Editing a minibinder against a Cytophagales helix-turn-helix protein

The target is an HTH cro/C1-type domain-containing protein from Cytophagales: MKGDRGKYIDLKRLAENLGSLREQANLSIMGLEVVIGFSSDHLRQLENENNTVYPNTSTLSAFATLYDVTIDDLLKKKDVKLGSNLTLLNNFFTKHTLNDEYKFDKNSLPSFIKKHVLTLPQMIEGIRVSEIMKLFPDRNLNSKELSRELNRLYIKGIIDKFDKTGKGSVFFYRLKK

The starting design is a 79-residue minibinder: GPEEEKEEEIRNLRERLQLAQDFLQDAQREYDELDRFIRRNKSTSRRDKKELEFLEAEIAFYKEQIAQIKGNLAEVEAQ

This is the structural model for those sequences.
Amino acid sequence: MKGDRGKYIDLKRLAENLGSLREQANLSIMGLEVVIGFSSDHLRQLENENNTVYPNTSTLSAFATLYDVTIDDLLKKKDVKLGSNLTLLNNFFTKHTLNDEYKFDKNSLPSFIKKHVLTLPQMIEGIRVSEIMKLFPDRNLNSKELSRELNRLYIKGIIDKFDKTGKGSVFFYRLKK
Amino acid sequence: GPEEEKEEEIRNLRERLQLAQDFLQDAQREYDELDRFIRRNKSTSRRDKKELEFLEAEIAFYKEQIAQIKGNLAEVEAQ
């Protein structure tokens, strides 16, 4: 029975705060694993609202140091915010400027598409994947990843997908009317 | 001419078929990994459950695309 320990550590609050702070820090789980040194499975577990595994003190201290908050903030505070002294985090991103996989999802390929692709004038009439890639040559876009992310937006009903020729060989993407 | 156009259409359809099959495989793998994670950790995360539901929709989407492309290939190859 773990009821007595539950009185002193709110694992649900901890999970919420760790997830919120990671998003604020612009870290993916993979990025967090690299910067803080804990396994991705353990990190996902601690951010799970139904987690039953208690972190040790060194784990809590590592998070508090990374995010520049107190352990008390991690365990108790509602709407916790990153602190102002984020030296470790800033050094990590300076070292890994090209590693998009270490960034939180909103600064990933989907976020790039939302900010830069969906705003293209060509999205009014329709654009194909190869044309998007030519417009952003310095981004090193992957055709398969871009196609899949655009298909995910189509499935969500955010954009349209159509075949100009009717033969099913080439698809274009455009904004919904 | 017409035979060259047919061969190009078949090639393009086969390329799209392979791509859709790759996406189906990727979406299925991601579904299985997330489903396993949710069950192992007894997660009630709304975000995780919504992503699982979306992966189901994505899998269904590519299964339909594959069926349509195979039908198109059969039609073109019969010409």

The site centers on a positively charged target helix bearing Lys144, Arg148, Arg152 and Ile155. Nearby are Lys161, on a strand, and a loop that includes Lys167 through Phe171. The binder faces them with two helices. Every structure and effect on binding described here comes from computation, not experiment.

Problem: E51Q and E58K change the binder's second helix, where Glu51 forms a salt bridge with target Arg152, and Glu58 with Arg148 and Arg152. Is predicted binding tighter or looser?

Solution: Far looser, with no reliable pose, so the starting design stays. Removing both acids and facing the arginines with a lysine probably turns attraction into repulsion, though the edits are not tested separately.

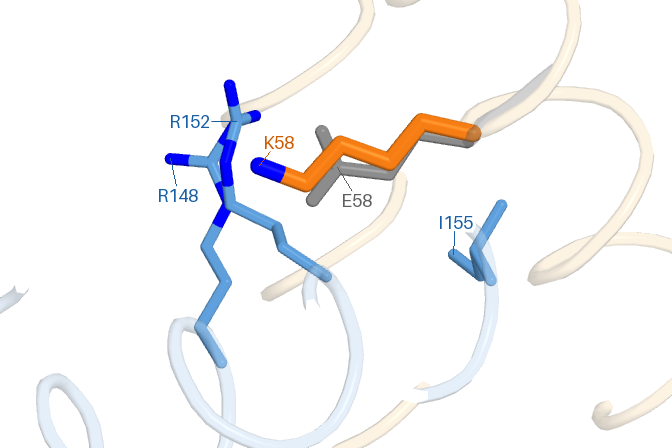
E58K overlaid on the earlier pose near Arg148, Arg152 and Ile155, with the old side chain gray, the new one orange and target residues blue. Throughout, dashed lines are the polar contacts of just the one model drawn; the text counts only contacts that most of the models share.

Problem: L13Y enlarges a first-helix leucine that grazes target Lys167 and Gly168. Does the modelled binder become less sticky?

Solution: No, about equally sticky. The pose shifts and Tyr13 hydrogen-bonds to the Lys167 backbone, without evident benefit. Leucine stays.

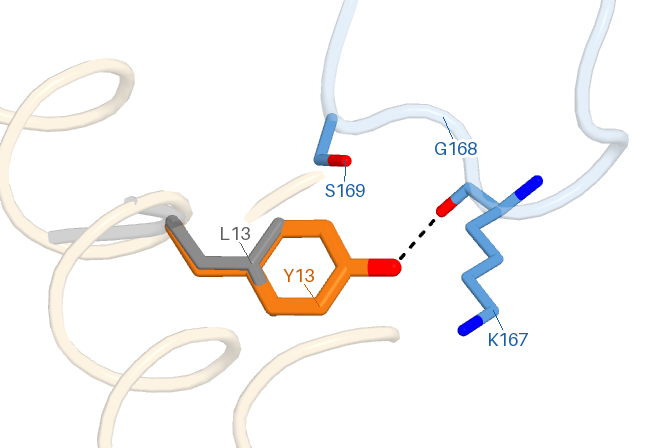
L13Y in the new pose, near target Lys167, Gly168 and Ser169.

Problem: E51Q and F54Y replace the acid paired with target Arg152 and a ring resting against Arg152, Ile155 and Lys156. What is the predicted outcome?

Solution: A large reduction in binding, and both edits are dropped. The mutant has no dependable pose. The lost charge, a hydroxyl in a greasy contact, or both could be responsible.

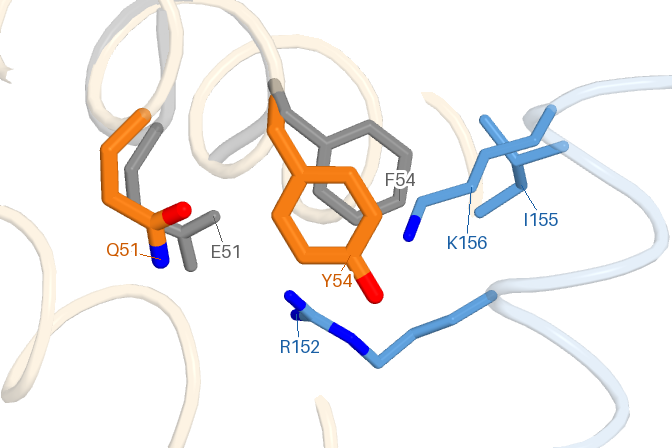
F54Y and E51Q overlaid on the earlier pose, near target Arg152, Ile155 and Lys156.

Problem: E30Y replaces a first-helix glutamate that forms a salt bridge with target Arg148. Should we expect a tighter or looser grip?

Solution: A far looser one is predicted, so Glu30 stays. No convincing pose emerges, plausibly because tyrosine adds bulk without balancing the arginine's charge.

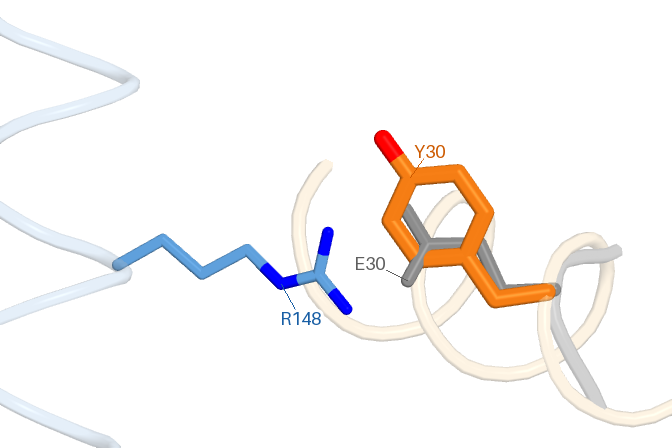
E30Y overlaid on the earlier pose, beside target Arg148.

Problem: S43A removes a hydroxyl from the binder's connecting loop, where serine brushes target Asn48. Does predicted stickiness fall?

Solution: No, it holds about level, and the edit is left behind. Ala43 makes no lasting contact, suggesting that the serine's touch matters little.

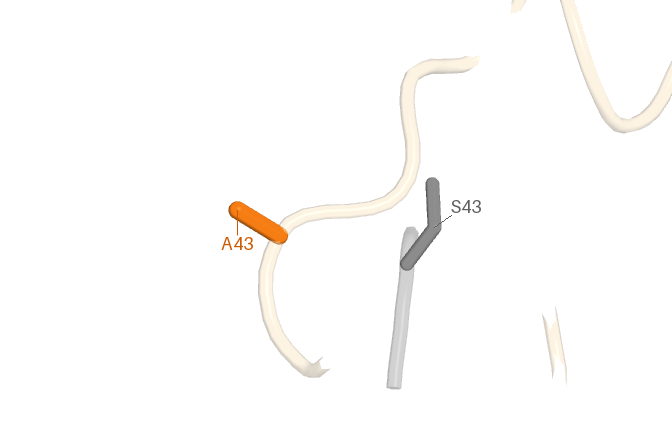
S43A in the new pose, with no target residue close enough to draw.

Problem: Q65E puts a charge on the second helix, where glutamine only just reaches target Lys161. What happens to computed binding?

Solution: It improves, making this the best design so far. The pose shifts and Glu65 forms a salt bridge with Lys161. The side chains are nearly the same size, so charge is the likely reason.

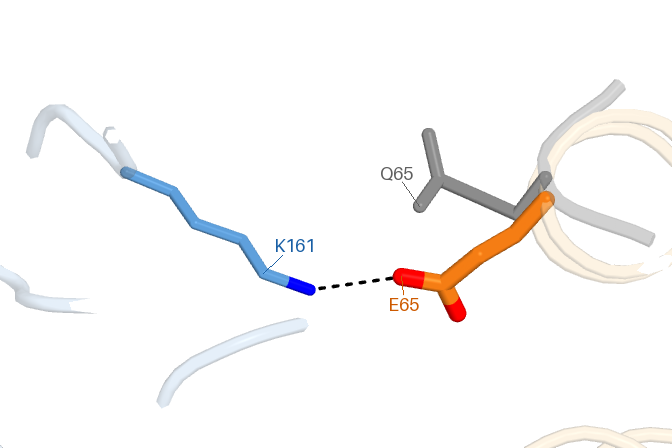
Q65E beside target Lys161.

Problem: E30G removes the acid paired with target Arg148, while F61L replaces a second-helix ring lying against Asn151, Tyr154 and Ile155. Is modelled binding tighter or looser?

Solution: Looser, and neither edit is kept. Leu61 retains the ring's partners, but Gly30 has no stable contact, and binder Asn12 leaves target Ser169. The missing salt bridge is a reasonable suspect, though glycine's flexibility or leucine's smaller surface may contribute.

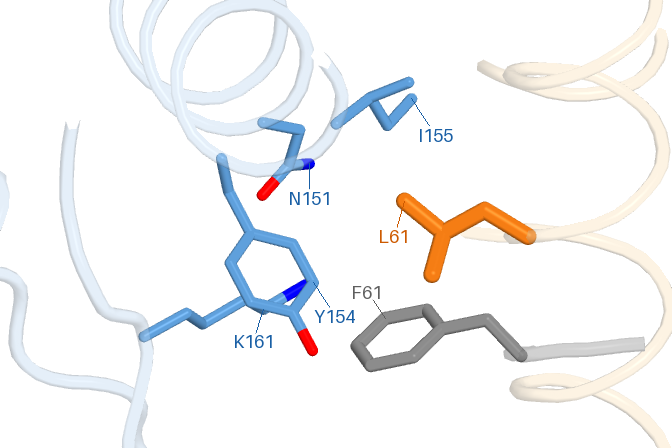
F61L among target Asn151, Tyr154, Ile155 and Lys161.

Problem: R16W and F23Y alter the first helix. Arg16 hydrogen-bonds to the target's Gly168 backbone and touches Phe171, while Phe23 sits against Lys144, Ser147 and Arg148. Is the mutant predicted to be less sticky?

Solution: Yes, less sticky, so both edits go. Trp16 hydrogen-bonds to the Ser169 backbone, and Tyr23 to the Lys144 backbone while losing Ser147. Either larger side chain might fit less well.

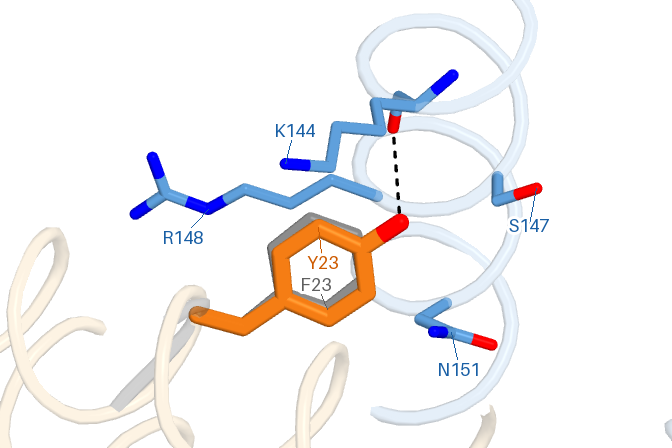
F23Y in the new pose, near target Lys144, Ser147, Arg148 and Asn151.

Problem: E30P swaps the glutamate facing target Arg148 for proline. What is the computed effect on binding?

Solution: A large reduction, and Glu30 stays. Pro30 holds no contact, the pose shifts, and binder Glu65 loses its salt bridge to Lys161. Besides removing a charge, proline probably distorts the helix.

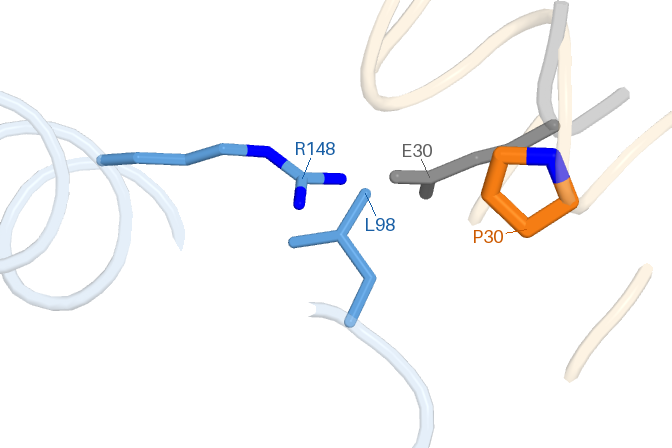
E30P with target Leu98 and Arg148.

Problem: R16E reverses the charge of the arginine that meets target Gly168 and Phe171. Is the predicted hold tighter or looser?

Solution: Neither; it is about the same, and arginine remains. Glu16 leans on Ser169 instead, so the arginine's backbone hydrogen bond appears dispensable.

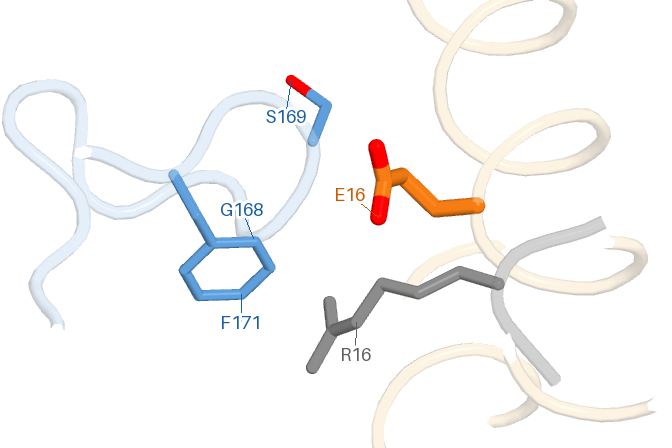
R16E near target Gly168, Ser169 and Phe171.

Problem: F23H puts a smaller, polar ring where phenylalanine meets target Lys144, Ser147 and Arg148. Does the modelled binder lose stickiness?

Solution: No, it becomes stickier, and F23H joins Q65E in the best design so far. His23 still lies against Lys144 and Arg148 and now hydrogen-bonds to Ser147, although binder Asn12 loses Ser169. A compact ring that can bond to the serine seems to suit this polar patch.

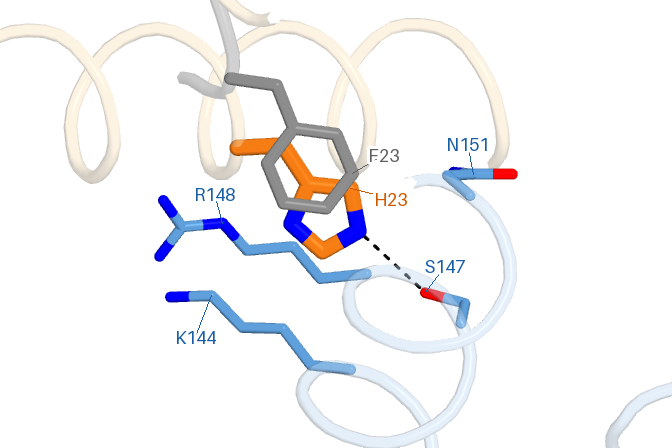
F23H among target Lys144, Ser147, Arg148 and Asn151.

Problem: L13I and I69L change side-chain branching on each helix. Leu13 currently touches target Ser169, while Ile69 has no consistent target partner. What is the predicted result?

Solution: An improvement, and both edits carry forward. Ile13 reaches Lys167 as well as Ser169, and Leu69 settles against Gly168. Elsewhere on the binder, Asn12 regains Ser169 and Glu65 meets Phe171, while Arg16 loses its backbone bond and nears the like-charged target Arg128. A closer fit around the target loop probably explains the gain, which belongs to the pair.

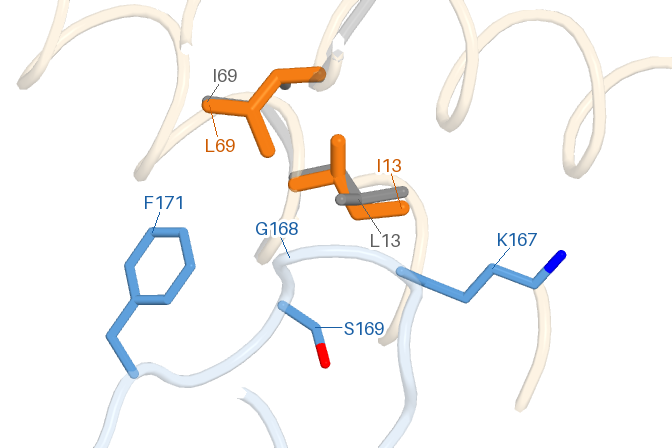
L13I and I69L in the new pose, near target Lys167, Gly168, Ser169 and Phe171.

Problem: Q28E adds an acid at a first-helix position with no regular target contact. Is computed binding tighter or looser?

Solution: Neither, and the edit is not kept. Glu28 finds no partner either, suggesting that negative charge needs to be well placed to help.

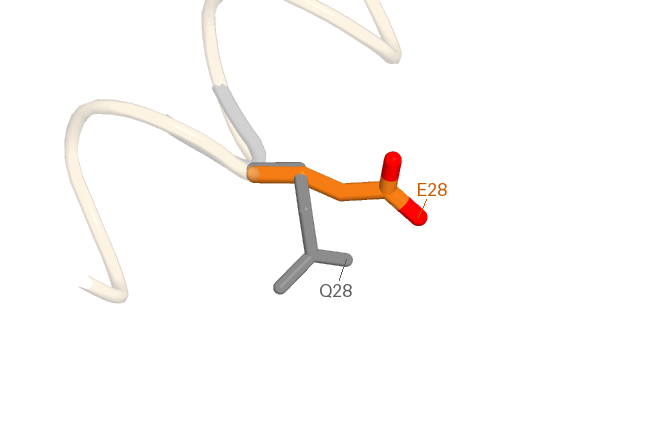
Q28E in the new pose, with no target residue close enough to draw.

Problem: A27S adds a hydroxyl to a first-helix alanine that skims target Arg148. Is the binder expected to be less sticky?

Solution: No, about equally sticky in the model, so alanine stays. Ser27 hydrogen-bonds to Arg148, and binder Arg16 to the target's Ser169 backbone. The contacts do not explain the lack of gain.

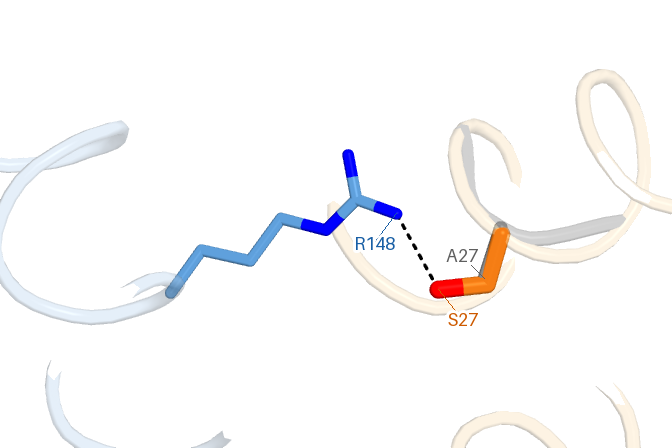
A27S in the new pose, beside target Arg148.

Problem: R16F replaces the arginine that now rests on target Ser169 and Phe171, close to Arg128. How does predicted binding respond?

Solution: With no meaningful shift, so arginine stays. Phe16 keeps that packing without the like charge, but binder Glu65 loses touch with Phe171. These effects may cancel, or each may be small.

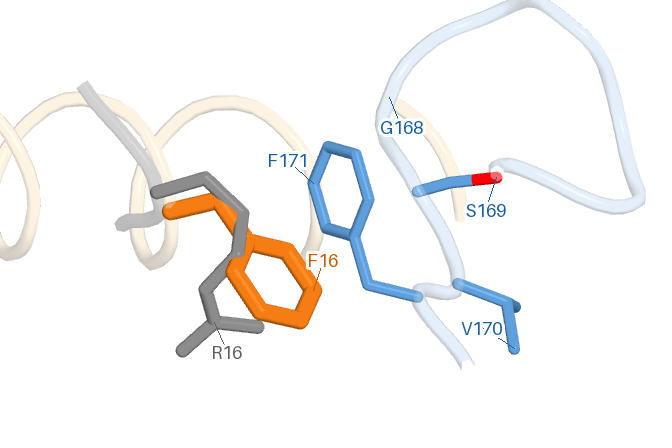
R16F near target Gly168, Ser169, Val170 and Phe171.

The best design overall carries L13I, F23H, Q65E and I69L. It has a confidently modelled interface and is predicted to bind far better than the start: GPEEEKEEEIRNIRERLQLAQDHLQDAQREYDELDRFIRRNKSTSRRDKKELEFLEAEIAFYKEEIAQLKGNLAEVEAQ

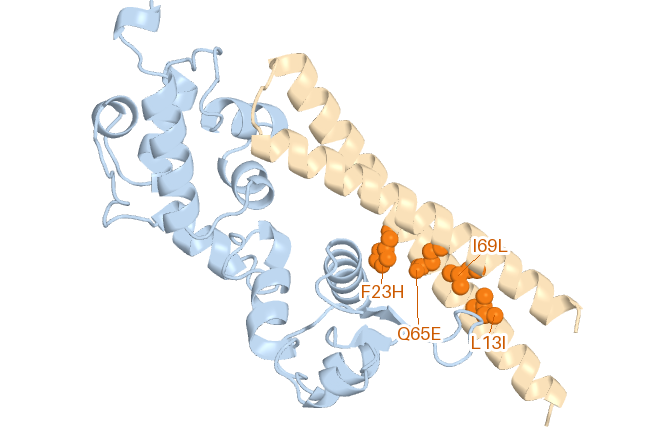
The final complex, with the target pale blue, the binder pale orange and the changed side chains as orange spheres.

The predictions favor acids placed directly opposite this target's positive charges: binder Glu30 and Glu58 against Arg148, Glu51 and Glu58 against Arg152, and Glu65 against Lys161. The binder's Phe54 and Phe61 cover the greasy surface around target Ile155, though neither is edited alone. Position 23 does best with a compact ring that hydrogen-bonds to target Ser147, and the aliphatic pair Ile13 and Leu69 suits the target loop. Binder position 16 tolerates quite different side chains.

The predictions argue against removing or reversing the paired acids, and especially against tyrosine or proline at position 30. They give no reward for a charge without a partner, and an extra hydrogen bond is no guarantee of a gain.